Mutating a minibinder against the phosphocarrier protein HPr

The target is HPr from Sporomusaceae: MIEQKITLTDAGGLHARPAALFVQLCKSFQCKVTVKLGEKQADAKSILSLMTLGAGNGAIITVCADGADEVQAMEKITSFFSENSH

The starting binder has 69 residues: PSDEEIVRELLRRLDEKLTELFINPPEDVRRTIREFEEELMRRLRSGEIRERVKRFFAELARALERMMQ

This is the structural model for those sequences.
Amino acid sequence: MIEQKITLTDAGGLHARPAALFVQLCKSFQCKVTVKLGEKQADAKSILSLMTLGAGNGAIITVCADGADEVQAMEKITSFFSENSH
Amino acid sequence: PSDEEIVRELLRRLDEKLTELFINPPEDVRRTIREFEEELMRRLRSGEIRERVKRFFAELARALERMMQ
Repeated sequence: MIEQKITLTDAGGLHARPAALFVQLCKSFQCKVTVKLGEKQADAKSILSLMTLGAGNGAIITVCADGADEVQAMEKITSFFSENSH
Repeated sequence: PSDEEIVRELLRRLDEKLTELFINPPEDVRRTIREFEEELMRRLRSGEIRERVKRFFAELARALERMMQ
């Protein structure tokens, strides 16, 4: 299990389209992917779950990957948020 | 099928549909959510489960408004 903190910016916030693209990316991994914000957490493979998190502009989220491909998953996840910050 | 199974399957289908609509929206996302809630209300028999589903969809609508801003 590995974790990474990611700061959401205006350009990289979890708006509807980026959130859906993130969910599709996470569905491609074998590992479990969880997103945490404060005491809340969500299954990164479900858009309904992720919508309940309320991660707005400037939020610091923690992404957790736990499974066989967790290292590769985290690399792609951090790249996803880096690319969508622009 | 039981009420629980009906809810589980329709929410699974909604999850898949919303993911597609957010990426390539050919339709009104609000209308799609409303249609799924209406289908559940037609099929569910338990008053308790119907009220829990209504509350879930109300919260879902508010979450949608936050994501669309």

The site on the target is mostly helical. Ile47, Leu48 and Met51 form a hydrophobic patch, extended by Ala16, Ala20 and Val23 and accompanied by the polar His15, Arg17, Gln24, Lys27, Ser46 and Thr52. The binder meets this surface with its first and third helices.

All structures and outcomes here are computed, and none comes from an assay. Every mutation is in the binder, and each variant is made from the best design so far, the incumbent.

True or false: mutating threonine 19 to valine changes binding very little.

Prediction: False; modelled binding improves. In the binder's first helix, Thr19 lies against the target's Ala20 and Gln24. Valine keeps Gln24 and trades Ala20 for the target's Val23 and Ile47. Replacing a hydroxyl with a methyl plausibly suits these nonpolar neighbours. The binder's Leu18 and Met67 also gain contact with target Leu48 and Ala16, respectively. This variant becomes the incumbent.

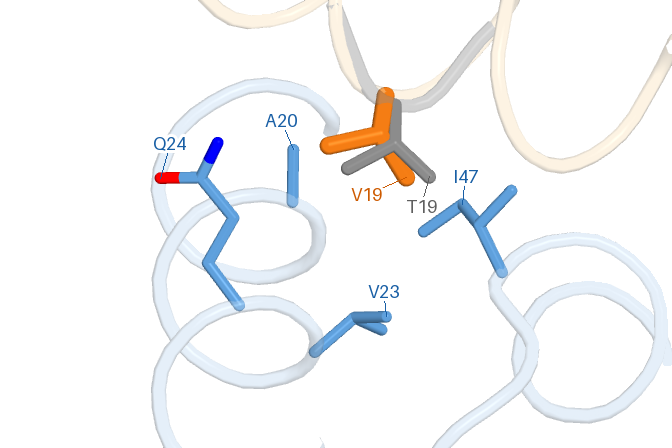
Threonine 19 to valine, with the old side chain gray, the new one orange, and target Ala20, Val23, Gln24 and Ile47 blue. Each close-up shows one of several predicted models, with close polar atoms joined by dashes; the text goes by what most predictions agree on, which may be fewer bonds.

Give me a call on proline 25 to lysine with valine 29 to alanine: keep, cut, or indifferent?

Prediction: Keep; computed binding improves greatly. Position 25 is in a binder loop and position 29 in the second helix, and neither has a steady target contact before or after. Binder Leu18 even loses its packing against target Leu48, so the contacts do not explain the gain. The loop and helices may settle differently, but neither mutation can be credited alone. Both join Val19 in the new incumbent.

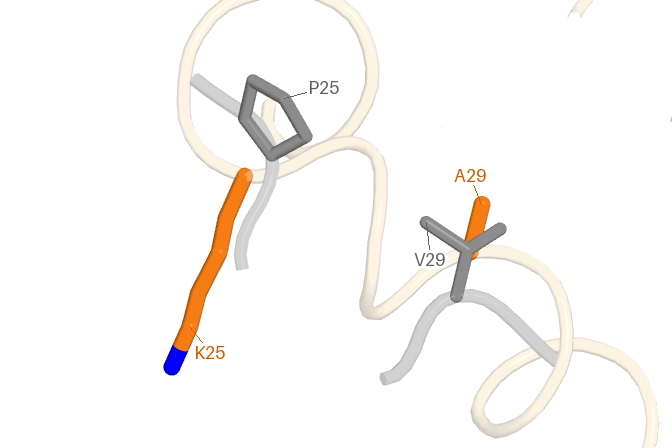
Proline 25 to lysine and valine 29 to alanine, with no target residue near enough to draw.

Would phenylalanine 56 to glutamate strengthen how the binder grips the target?

Prediction: No, it weakens the modelled grip severely. Phe56, in the binder's third helix, only grazes target Thr52, and glutamate makes no lasting contact. Other contacts shift, with binder Phe22 losing target Met51 and binder Val19 losing target Gln24. The ring may therefore support the binder's own packing, a job that a charged side chain does poorly. The incumbent stays.

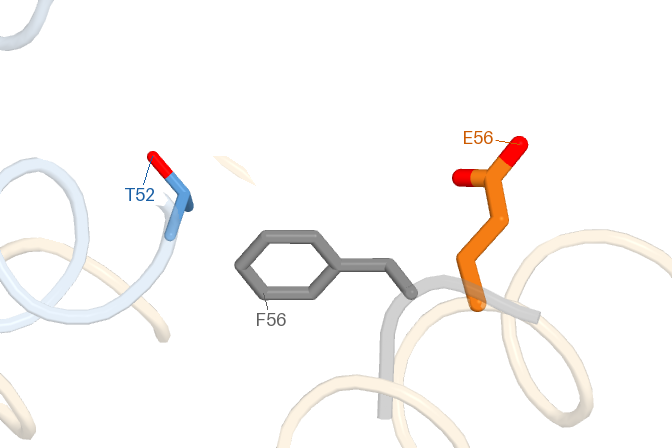
Phenylalanine 56 to glutamate, beside target Thr52.

Does leucine 11 to lysine improve binding, or is it a liability?

Prediction: Neither; it is expected to be neutral. The first helix's Leu11 rests on target Leu48, which lysine hardly reaches. Binder Phe56 now packs against that leucine, perhaps compensating. The mutation is not kept.

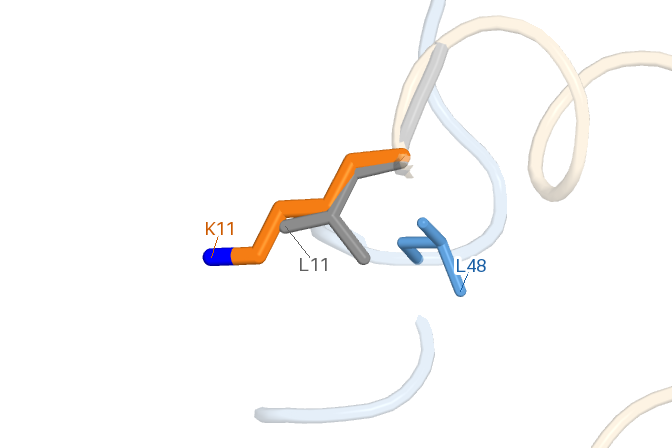
Leucine 11 to lysine, beside target Leu48.

Is the variant with aspartate 15 to serine and phenylalanine 22 to tryptophan predicted to bind more strongly?

Prediction: No, it is predicted to bind far more weakly. In the first helix, Asp15 hydrogen-bonds to target Ser46 and the backbone of target Ile47 and Leu48, while Phe22 sits among the target's Ala16, Ala20, Ile47 and Met51. The variant cannot be placed reliably, so its contacts are unknown. Serine may be too short for those bonds, tryptophan too bulky for that space, or both. The pair is dropped.

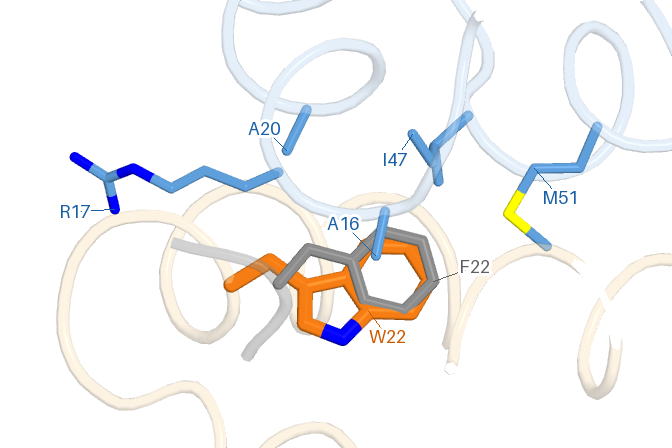
Phenylalanine 22 to tryptophan, with target Ala16, Arg17, Ala20, Ile47 and Met51.

Is leucine 11 to tyrosine likely to make the binder stickier toward the target?

Prediction: No, computed binding is about unchanged. Tyrosine leans on target Leu48 as leucine does, and binder Phe56 joins it, while binder Gln69 loses its backbone hydrogen bond to target His15. The ring seems to offer nothing extra, and Leu11 stays.

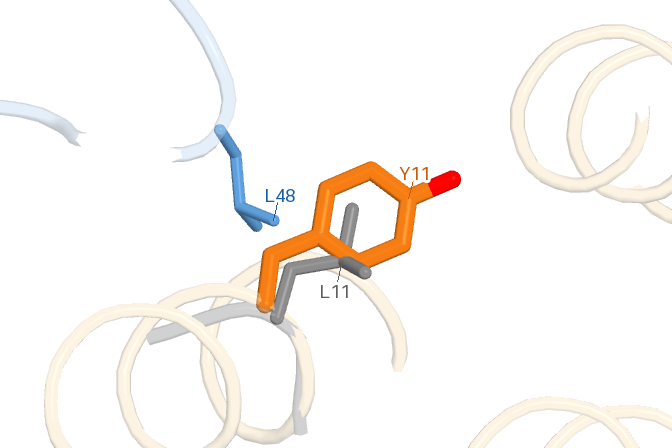
Leucine 11 to tyrosine, beside target Leu48.

True or false: phenylalanine 22 to leucine with arginine 34 to lysine changes binding very little.

Prediction: True, as modelled. Leucine keeps the target's Ala16, Ala20 and Ile47 but loses Met51, and binder Val19 and Ile23 both leave target Gln24. Binder Leu18 now packs against target Ile47 and Met51, possibly covering for the missing ring. Position 34, in the second helix, has no steady target contact either way. Neither mutation is adopted.

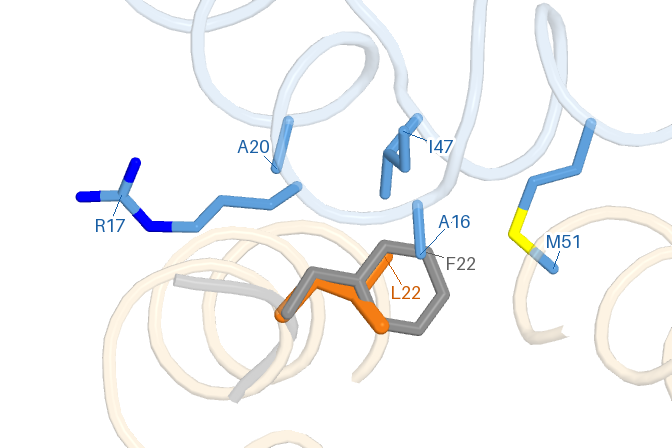
Phenylalanine 22 to leucine, with target Ala16, Arg17, Ala20, Ile47 and Met51.

What is your call on leucine 18 to methionine with glutamine 69 to glutamate: keep, cut, or indifferent?

Prediction: Indifferent; predicted binding is flat. Like leucine, methionine only brushes the target's hydrophobic patch from the first helix. At the binder's tail, the backbone hydrogen bond to target His15 fades to a light touch, which suggests that this bond is dispensable. The incumbent stands.

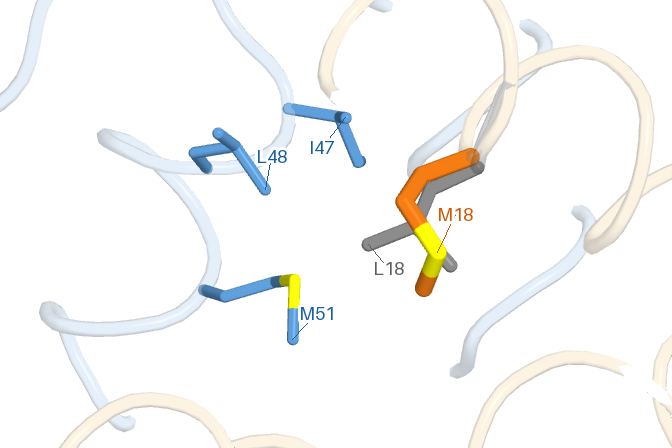
Leucine 18 to methionine, with target Ile47, Leu48 and Met51.

Would glutamate 59 to methionine with arginine 66 to leucine strengthen the grip?

Prediction: No, modelled binding stays roughly where it was. In the third helix, methionine lies against target Thr52 just as glutamate does, while leucine gives up arginine's faint contact with target Met51 and Gly54. Hydrophobic side chains generally help when they become buried, and these find no new partner. Neither is retained.

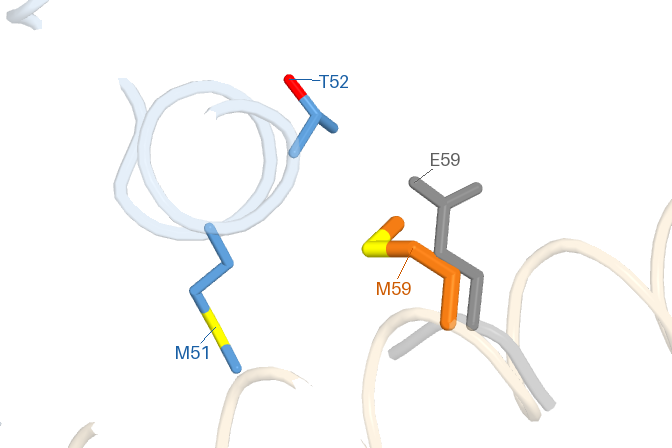
Glutamate 59 to methionine, with target Met51 and Thr52.

Does leucine 11 to lysine with arginine 30 to glutamate improve binding, or is it a liability?

Prediction: Neither; the pair is computed to be neutral. Lysine again loosens the contact with target Leu48 as binder Phe56 picks it up. The charge reversal in the second helix has no stable target partner and appears to add nothing to the lysine mutation alone. The incumbent is unchanged.

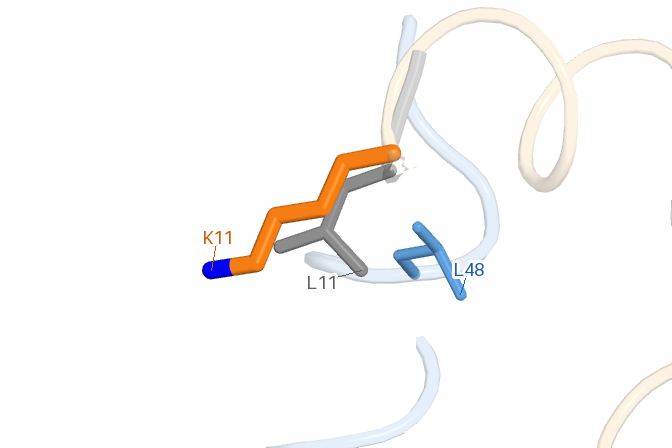
Leucine 11 to lysine, next to target Leu48.

Is the variant with leucine 18 to isoleucine and arginine 66 to leucine predicted to bind more strongly?

Prediction: No, it appears comparable in the model. Isoleucine turns a glancing contact with target Ile47 into proper packing, but binder Leu11 loses target Leu48, and binder Leu66 again holds nothing. Small gains and losses may cancel, and the variant is set aside.

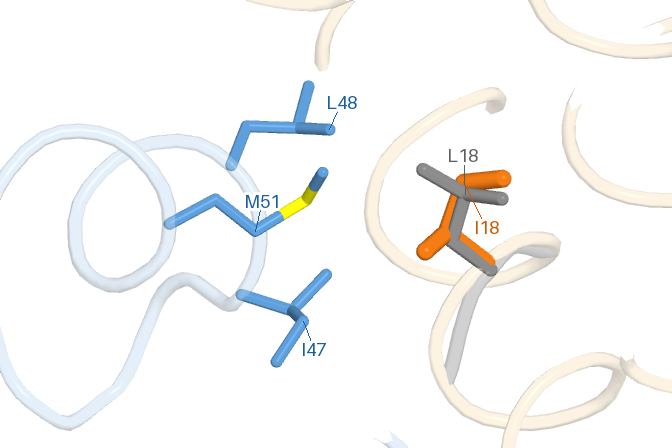
Leucine 18 to isoleucine, with target Ile47, Leu48 and Met51.

Is phenylalanine 56 to alanine likely to make the binder stickier?

Prediction: No, it is expected to be far less sticky. The slight touch on target Thr52 disappears and, as with glutamate, binder Phe22 loses target Met51 and binder Val19 loses target Gln24. New contacts from binder Leu64 and Met67 do not rescue it. Since alanine is uncharged, the missing ring is the likelier cause in both cases. Phe56 stays.

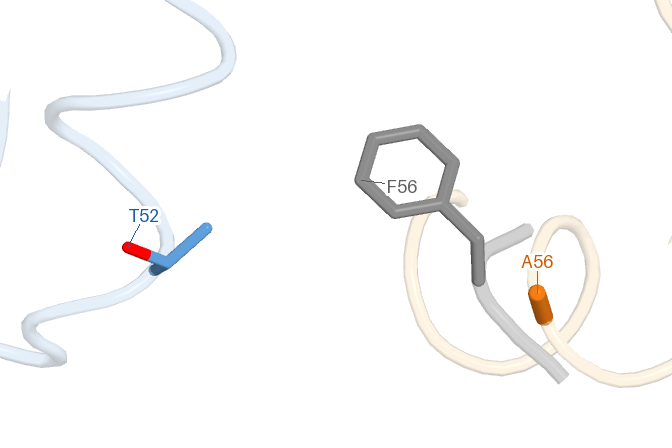
Phenylalanine 56 to alanine, beside target Thr52.

True or false: compared with the incumbent, valine 19 to threonine changes binding very little.

Prediction: True; computed binding is about the same. Threonine gives up the target's Val23 and Ile47 and returns to Ala20, keeping Gln24. Valine's earlier advantage thus does not show alongside binder Lys25 and Ala29, and the contacts do not say why. A mutation's value can depend on the rest of the sequence. The incumbent keeps Val19.

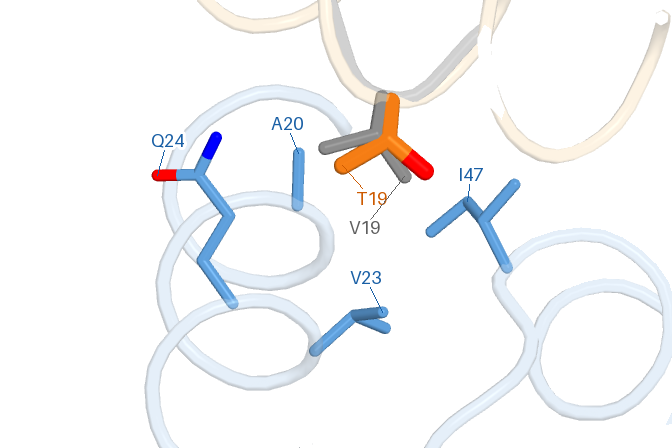
Valine 19 to threonine, with target Ala20, Val23, Gln24 and Ile47.

Give me a call on leucine 11 to isoleucine: keep, cut, or indifferent?

Prediction: Indifferent; modelled binding is flat. Isoleucine only skims target Leu48, where leucine packs against it. With lysine and tyrosine also tolerated, this contact seems to bear little weight. Leu11 remains.

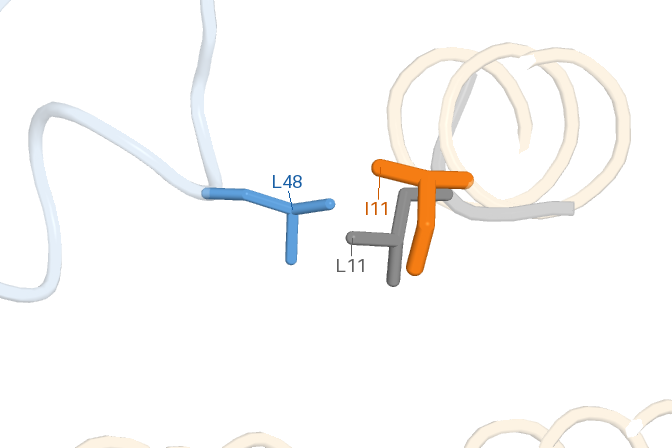
Leucine 11 to isoleucine, beside target Leu48.

Would aspartate 15 to threonine with glutamate 59 to threonine strengthen the grip?

Prediction: No, it weakens the predicted grip. Binder Thr15 still touches target Leu48 but loses the hydrogen bonds to the target's Ser46 and the backbone of its Ile47 and Leu48. Binder Thr59 lets go of target Thr52. A carboxylate is well suited to accepting bonds from a hydroxyl and backbone amides, so losing aspartate is the likelier cause, although it is not isolated here. Both mutations are discarded.

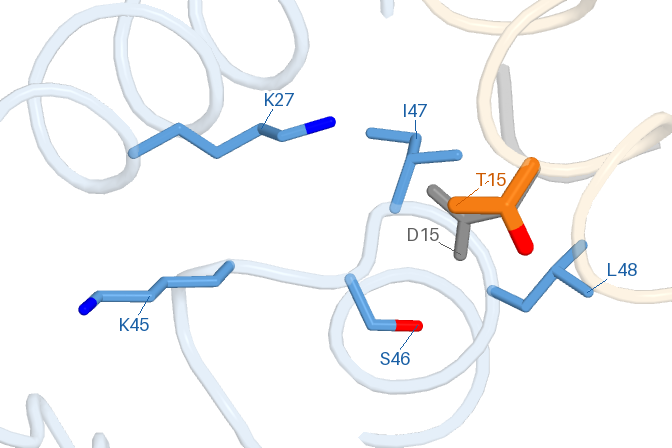
Aspartate 15 to threonine, with target Lys27, Lys45, Ser46, Ile47 and Leu48.

Does leucine 60 to alanine improve binding, or is it a liability?

Prediction: Neither; it is predicted to be neutral. From the third helix, Leu60 covers target Leu48 and Met51, whereas alanine just grazes Met51. Binder Leu11 and Leu64 lose contacts too, but binder Leu18 settles onto target Ile47 and Leu48, which may offset the losses. The incumbent holds.

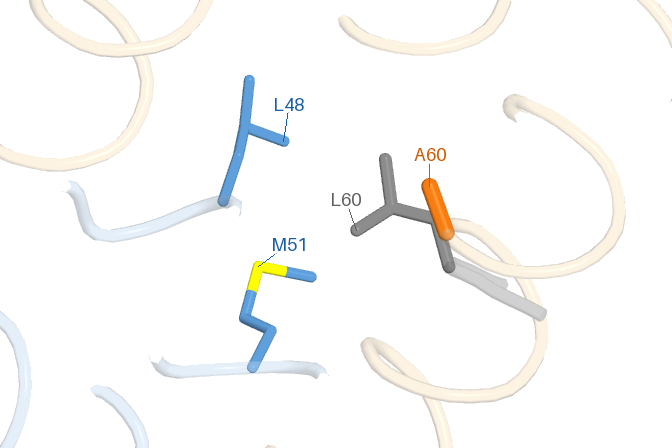
Leucine 60 to alanine, with target Leu48 and Met51.

Is the methionine 67 to phenylalanine variant predicted to bind more strongly?

Prediction: No, its computed binding is comparable. Late in the third helix, Met67 contacts target Ala16 and Met51 and forms a backbone-to-backbone hydrogen bond with Ala16. Phenylalanine keeps all this and adds the target's Leu14, His15, Ala19 and Ile47, while binder Gln69 loses its bond to target His15. Broader contact need not mean better predicted binding, and Met67 stays.

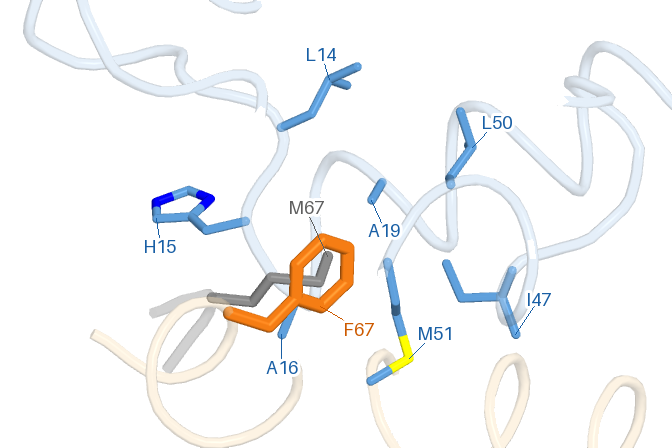
Methionine 67 to phenylalanine, with target Leu14, His15, Ala16, Ala19, Ile47, Leu50 and Met51.

Is phenylalanine 56 to tyrosine likely to make the binder stickier?

Prediction: No, expected binding is about unchanged. A faint contact with target Thr52 gives way to an equally faint one with target Leu48. That tyrosine serves where alanine and glutamate do not supports a structural role for the ring. The incumbent keeps phenylalanine.

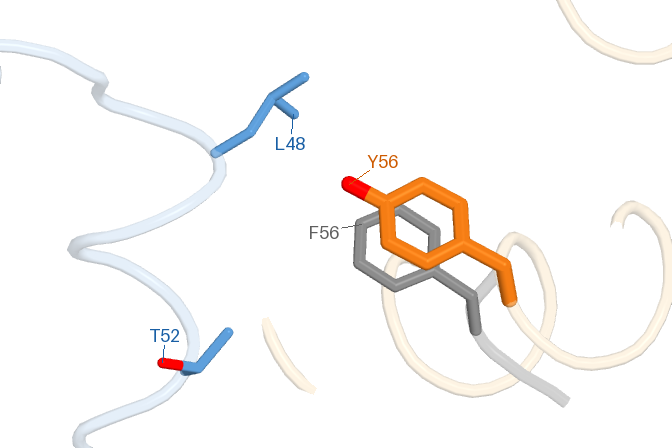
Phenylalanine 56 to tyrosine, with target Leu48 and Thr52.

True or false: aspartate 15 to phenylalanine with isoleucine 23 to aspartate changes binding very little.

Prediction: False; modelled binding deteriorates sharply. No trustworthy bound arrangement emerges, so we can reason only from the old contacts. Phenylalanine cannot reproduce the side-chain hydrogen bonds of binder Asp15. In the same helix, Ile23 bonds through its backbone to target Arg17 and lies against target Ala20, Leu21 and Gln24, where a charge may be costly to bury. Either mutation could be responsible, and neither is kept.

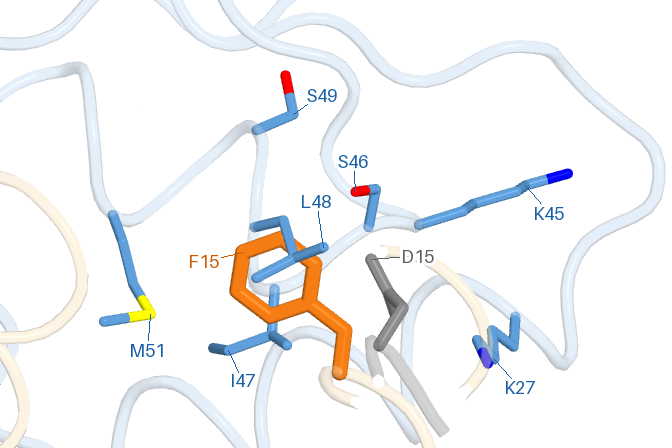
Aspartate 15 to phenylalanine, laid onto the incumbent's pose, with target Lys27, Lys45, Ser46, Ile47, Leu48, Ser49 and Met51.

The best design overall carries threonine 19 to valine, proline 25 to lysine and valine 29 to alanine. It is predicted to bind far better than the start, with a confidently modelled interface.

Its sequence is: PSDEEIVRELLRRLDEKLVELFINKPEDARRTIREFEEELMRRLRSGEIRERVKRFFAELARALERMMQ

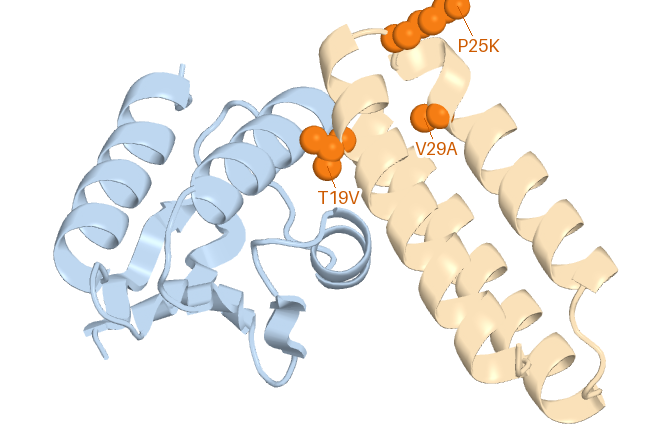
The whole final complex, with the target pale blue, the binder pale orange and the side chains that differ from the start as orange spheres.

So what does this target want? The predictions favor nonpolar cover for its Ile47, Leu48, Met51 and nearby alanines, supplied by the binder's Leu11, Leu14, Val19, Phe22 and Ile23 on the first helix and Leu60, Ala63, Leu64 and Met67 on the third. They also favor aspartate at binder position 15, bonding to target Ser46 and the adjoining backbone. Every variant that replaces it fares worse, though each carries a second mutation.

Within the binder, the predictions favor an aromatic ring at 56 and the pairing of Lys25 with Ala29, despite their scant or absent contact with the target. They allow varied side chains at 11, valine or threonine at 19 once that pair is present, leucine at 22, alanine at 60 and phenylalanine at 67. They argue against removing the ring at 56 and, less certainly, against tryptophan at 22 or aspartate at 23, and they show no reward for simply adding hydrophobic residues at 59 and 66.